Side-chain edits in a minibinder against a Bacteroidota endonuclease domain-containing protein

The target is an endonuclease domain-containing protein from Bacteroidota.

Target sequence: MNRENQIKNLDYLKERRRNLRKRLTPAEASLWSILKNRQAFGLKFRRQASIENYIVDFYCPKYKIVIELDGEPHFTEDQVNKDRLRDKRFQELGHKVLRYENLHVFDHPDFIFDDIKKIITSP

Starting binder sequence: MSRKELVRRLFIPGYKMLYKFFKEAIKEGDKERARAFATAAYYVLIKLGGYDREIYLKRKKELIELAYAYFGQ

Predicted structure:
Amino acid sequence: MNRENQIKNLDYLKERRRNLRKRLTPAEASLWSILKNRQAFGLKFRRQASIENYIVDFYCPKYKIVIELDGEPHFTEDQVNKDRLRDKRFQELGHKVLRYENLHVFDHPDFIFDDIKKIITSP
Amino acid sequence: MSRKELVRRLFIPGYKMLYKFFKEAIKEGDKERARAFATAAYYVLIKLGGYDREIYLKRKKELIELAYAYFGQ
């Protein structure tokens, strides 16, 4: 009985994580189409990567590149403070954070490639 | 990056992924998600059209026909 309940809980968590990964936004899907399969300068990017207790939209481990796609801004004090602490921690860990509005992905995907190129050619 | 490379490597893959997810949302019956992906796919096509009009017209017909069939009467 305890083992059966434990197995059910593991399956629920697996399915929930799989469902979350399936629910890409349009901007995330569009950016993934040009990052996947080492298409950006031969670099491996991962979706929904964990860095400590944070989950980031895209991550390249080789150069510690974090890419975050922002939706509409939420200017609550709590959210602004959480975002500030998150960004500070990433900087402390040596991560290079690239942050784009969703429309930027559609309008200027080449600028995103340019930013990645700058990081990898100017360590 | 040349105009041809930019279209081939960045805009077309972006459109194709958005169109794929639009079709998947239709299969799932998720109208809000289908609308979001169709709208994004159309926006990418408008930008692509500034580089290659023939690809834009072809893909626009593809997208609009599916969107009309699903959302229209």

All structures and binding effects here are model predictions, and experiments might show otherwise.

The first mutant carries L6->I in binder helix 1, where the leucine rests against target D110. Against the parent, here the starting design, predicted binding favors the mutant. I6 keeps that contact, and binder M1 now reaches target F113. The beta-branched side chain may seat the start of the helix better. This mutant becomes the parent.

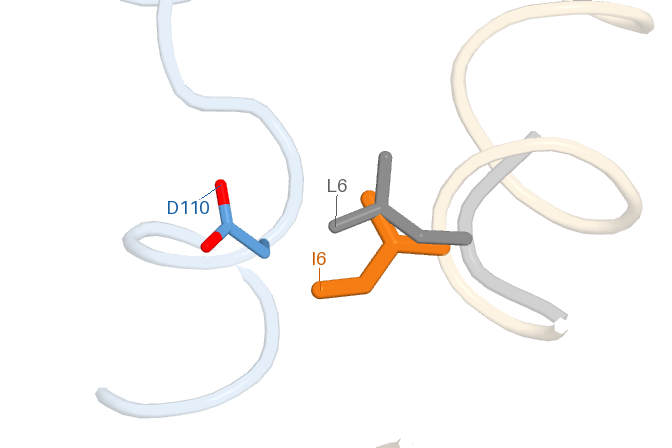
L6->I beside target D110, with the old side chain in gray, the new one in orange and the target in blue. These views use one predicted model apiece and draw its polar contacts as dashes; the description keeps to bonds found in a majority of the models.

F37->I, in helix 2, replaces a ring that lies against target T25 and P26. According to the prediction, this mutant binds far worse than the parent. I37 has no stable contact and the binder adopts another pose, suggesting that the broad ring provides an anchor that isoleucine cannot.

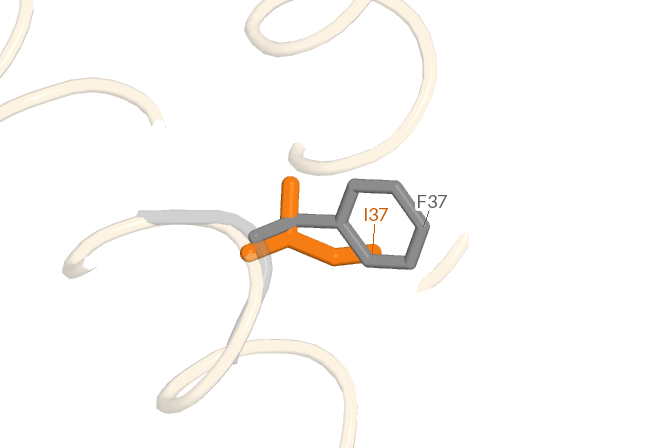
F37->I, with the parent superposed on the new pose and no target residue near enough to draw.

F11->H alters a helix 1 residue that touches target P109. The mutant should bind less avidly than the parent. H11 still meets the proline, and binder F37 adds a contact with target A29. The smaller, more polar imidazole is probably a poorer partner for the nonpolar proline ring.

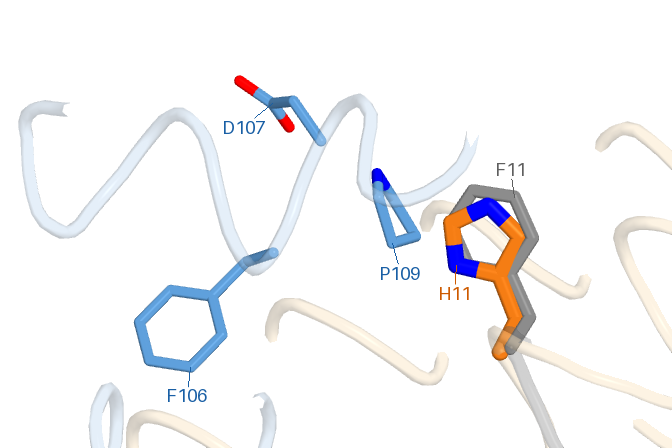
F11->H with target F106, D107 and P109.

A36->F enlarges a helix 2 residue that only grazes target P26. In modelled binding, the parent has a large advantage. F36 likewise just brushes the proline, so the contacts do not explain the loss, although the site may lack room for a ring.

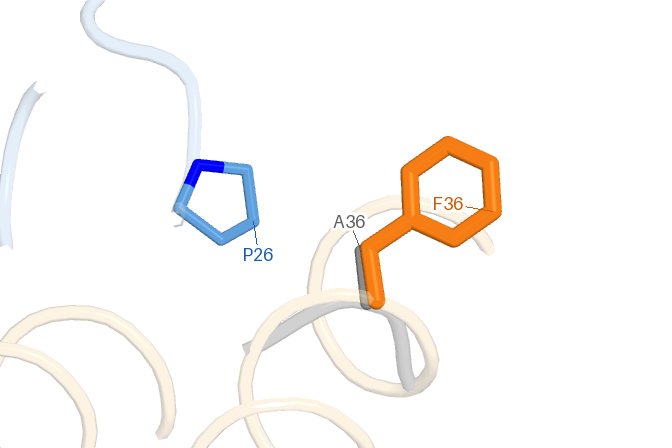
A36->F beside target P26.

The next mutant pairs A36->F with Y43->N, also in helix 2. The alanine skims target P26, while the tyrosine lies against target L103, F106 and D107 and hydrogen-bonds to the aspartate. The prediction has this mutant binding far worse than the parent. The pose changes, leaving F36 without a steady partner and N43 in marginal contact with target P73. Losing the tyrosine's packing plausibly hurts, but A36->F is damaging alone, so the share due to Y43->N is unknown.

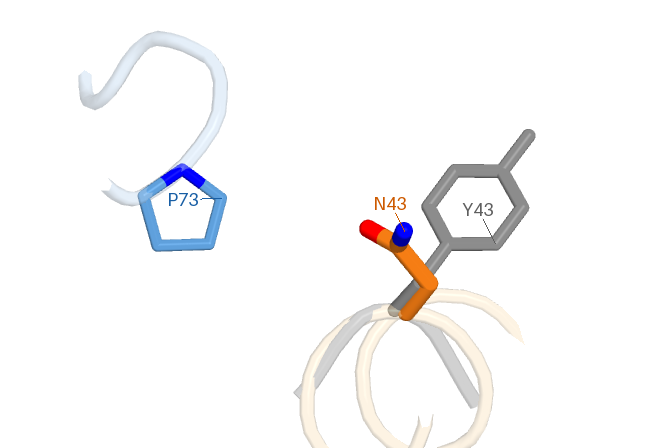
Y43->N near target P73, with the parent superposed on the new pose.

L10->Y changes a helix 1 leucine nestled among target I34, P109, D110 and F113. This binder is expected to bind far less avidly than the parent. Y10 loses target I34 but keeps the others. Binder M1 and I6 lose their contacts, while binder P13 settles against target S33 and I34. The tyrosine seems too bulky for this largely hydrophobic site and may lever the start of the helix away.

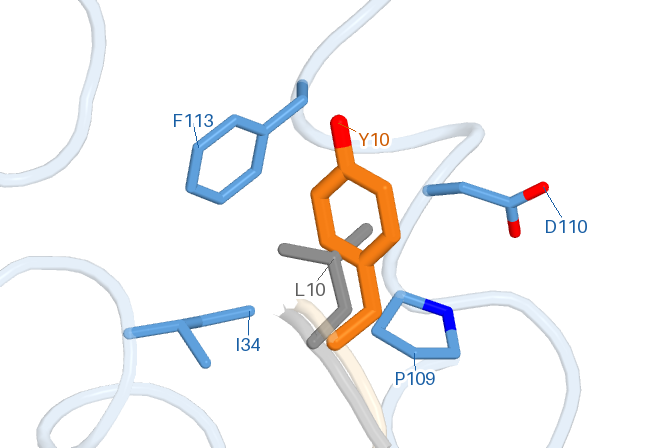
L10->Y among target I34, P109, D110 and F113.

I6->R and L10->R together replace the isoleucine touching target D110 and the leucine in the neighboring hydrophobic site. Predicted binding strongly favors the parent. R6 forms a salt bridge with target D110, but R10 misses target I34. Binder P13 again moves against target S33 and I34, while binder M1 and L18 lose target F113 and S30, respectively. The resemblance to L10->Y suggests a poor fit at position 10, though neither arginine is tested alone.

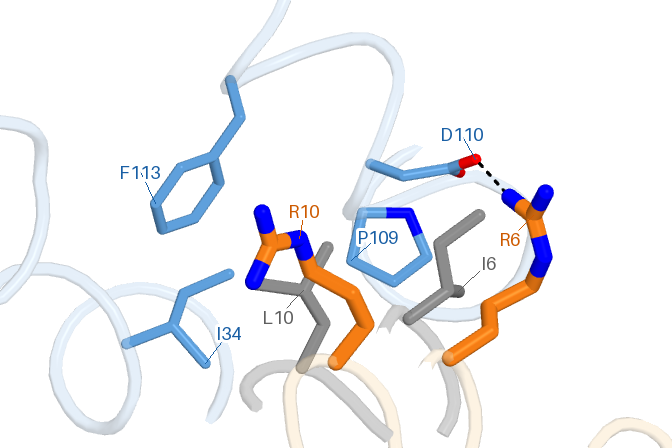
L10->R and I6->R with target I34, P109, D110 and F113.

Another mutant combines F21->A with Y43->H. In the parent, F21 of helix 1 covers target L24 and A29, and Y43 meets target L103, F106 and D107. By the prediction, the mutant binds worse than the parent. A21 makes no lasting contact, whereas H43 preserves the tyrosine's packing and hydrogen bond. Binder K47 loses its salt bridge to target D107. The missing phenyl ring is a likely cause, but the two effects cannot be separated.

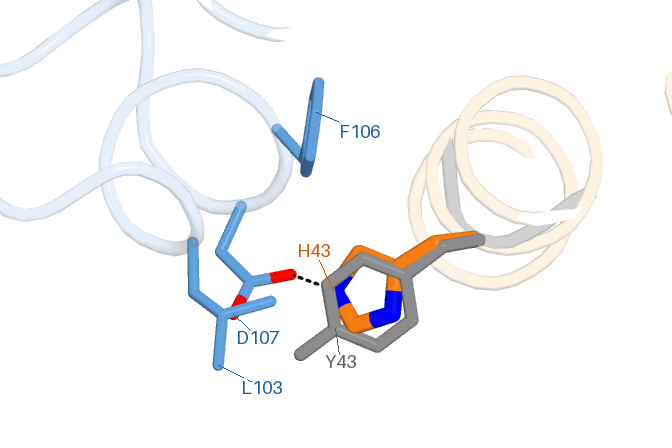
Y43->H with target L103, F106 and D107.

P13->H replaces a helix 1 proline whose backbone hydrogen-bonds to target S33. The mutant should hold the target less tightly than the parent does. H13 keeps that bond and also leans on the serine. Binder R3 gains salt bridges to target D110 and D114, while binder M1 and I6 lose their contacts. The new charge pairs apparently do not repay the lost packing.

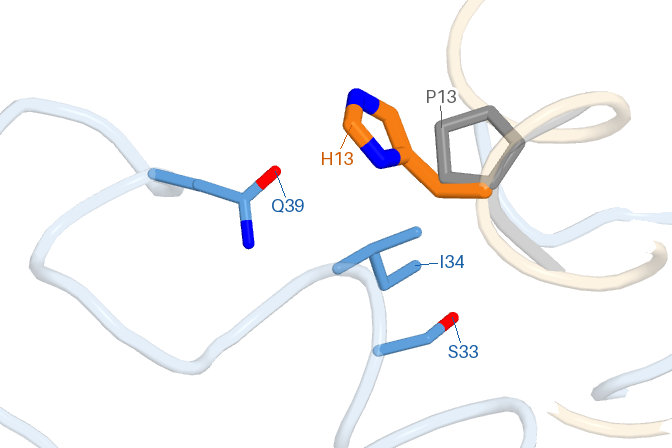
P13->H with target S33, I34 and Q39.

I6->K puts a positive charge where isoleucine touches target D110. In computed binding, the advantage goes to the parent. K6 keeps the contact and adds a salt bridge to the aspartate. Such a pair may gain little once the charges shed water and the flexible lysine is immobilized, so compact packing appears more useful here.

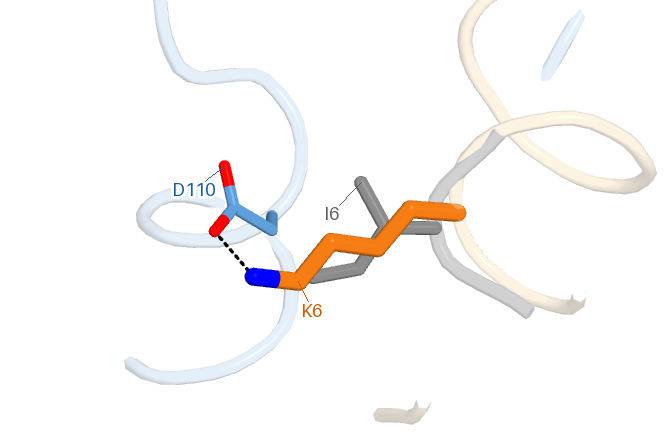
I6->K beside target D110.

Y43->R exchanges the tyrosine that contacts target L103 and F106 and hydrogen-bonds to target D107. According to the prediction, the mutant binds better than the parent. R43 retains the hydrophobic contacts and forms a salt bridge with the aspartate, while binder K47 gives up its own. Arginine probably suits this mixed patch because its aliphatic stem covers nonpolar surface as its guanidinium pairs with the acid. The edit joins L6->I in the parent.

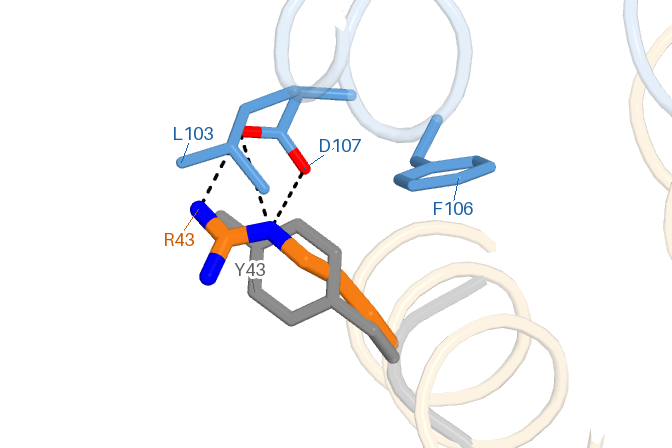
Y43->R with target L103, F106 and D107.

F37->V puts a small branched residue in place of the ring over target T25 and P26. This binder should bind far less avidly than the parent. As with isoleucine, the pose changes and the new residue finds no stable partner. Hydrophobicity alone seems insufficient without the ring's reach and flat face.

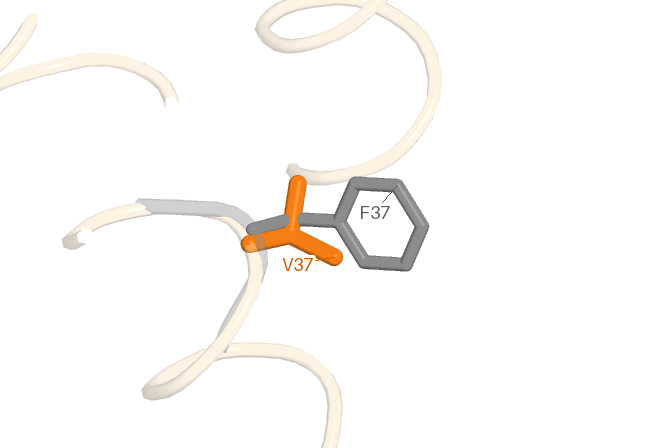
F37->V, with the parent overlaid on the new pose and no target residue close enough to show.

R33->K changes a helix 2 arginine that lies against target R23, despite their like charges, and hydrogen-bonds to the backbone of target L24. Predicted binding favors the parent. K33 holds no steady contact. Since the charge is unchanged, the loss probably reflects the guanidinium's longer reach and its ability to stack and donate hydrogen bonds together.

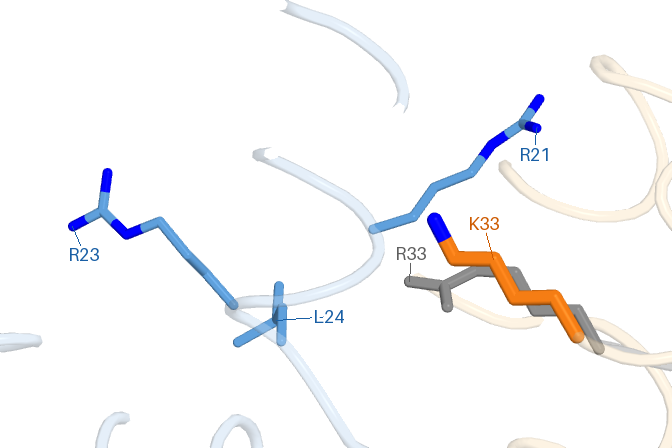
R33->K with target R21, R23 and L24.

G14->Q in helix 1 comes with T39->I in helix 2. The glycine offers only a backbone hydrogen bond to target S33, and the threonine has no persistent target contact. The mutant is predicted to bind better than the parent. Q14 keeps the backbone bond, fits against target S30 and P109, and hydrogen-bonds to target S30 and the backbone of target V105. I39 stays out of steady contact. Binder F37 gains target A29, and binder P13 loses its bond to target S33. Glutamine plausibly fills a gap and satisfies polar groups there, but an indirect contribution from I39 cannot be excluded. Both edits pass into the parent.

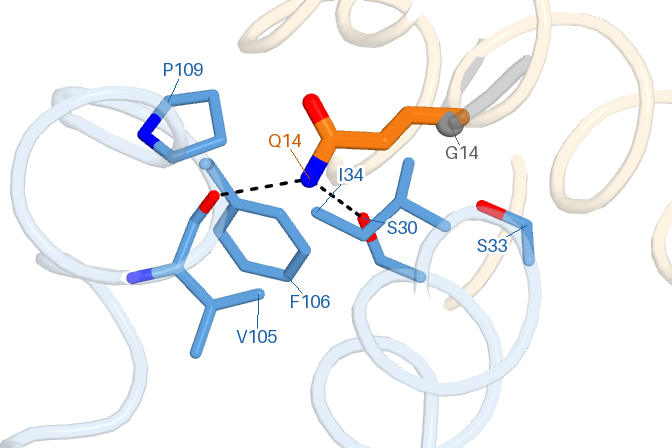
G14->Q among target S30, S33, I34, V105, F106 and P109.

I6->L and F37->R replace the isoleucine at target D110 and the ring now spanning target T25, P26 and A29. The mutant should bind much less avidly than the parent. The binder takes a different pose in which neither new residue keeps a contact. Leucine at position 6 is compatible with the starting pose, so the shift more likely follows from losing F37, as in the other edits there.

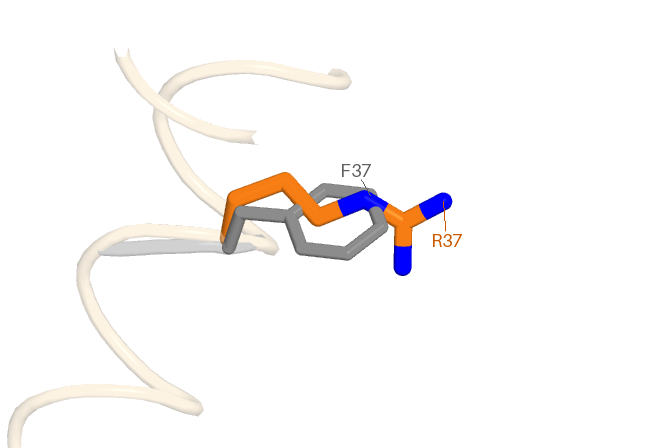
F37->R, with the parent superposed on the new pose and no target residue within drawing distance.

M17->D and E28->F both lie in helix 1. The methionine touches target A29, S33 and K36, and the glutamate forms a salt bridge with target R23. In predicted binding, mutant and parent roughly tie. D17 keeps target S33, loses target A29 and pairs with the charge of target K36, while F28 exchanges the glutamate's salt bridge for contact with target Y12 and E15. Gains and losses may cancel, and the parent is retained.

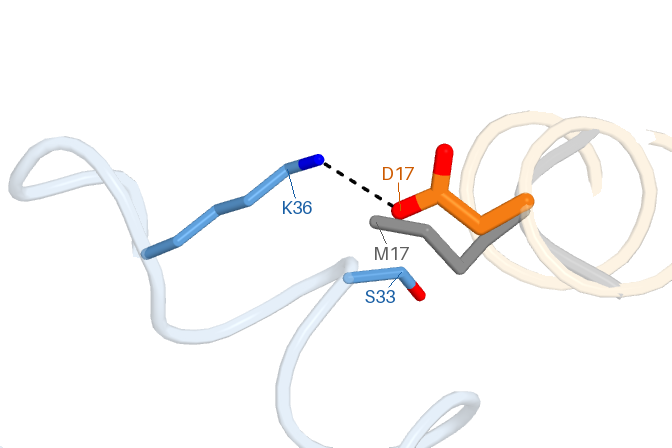
M17->D with target S33 and K36, the parent overlaid on the new pose.

The best design overall carries L6->I, G14->Q, T39->I and Y43->R. It is predicted to bind far better than the starting design, and its interface is modelled with confidence.

Final binder sequence: MSRKEIVRRLFIPQYKMLYKFFKEAIKEGDKERARAFAIAAYRVLIKLGGYDREIYLKRKKELIELAYAYFGQ

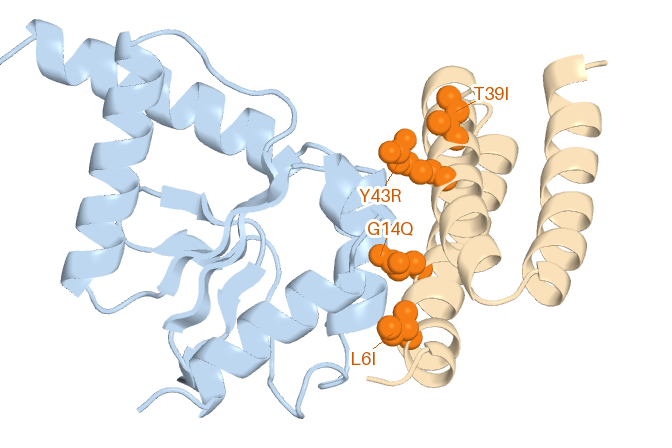
The final complex, with the target in pale blue, the binder in pale orange and side chains that differ from the start as orange spheres.

The predictions favor a binder anchored by phenylalanine at position 37, over target T25, P26 and A29, and by leucine at position 10, reaching target I34. Nonpolar support comes from binder I6, F11 and probably F21. Useful polar residues pack as well as bond: binder R33 against target R23 and L24, binder R43 across target L103, F106 and D107, and binder Q14, tested only alongside I39, between target S30 and V105. The predictions disfavor aliphatic or charged replacements for binder F37, bulkier residues at positions 10 and 36, histidine at 11 or 13, and lysine at 6 or 33. An added salt bridge is not enough by itself to improve predicted binding, and preserving the close fit around it appears to matter more.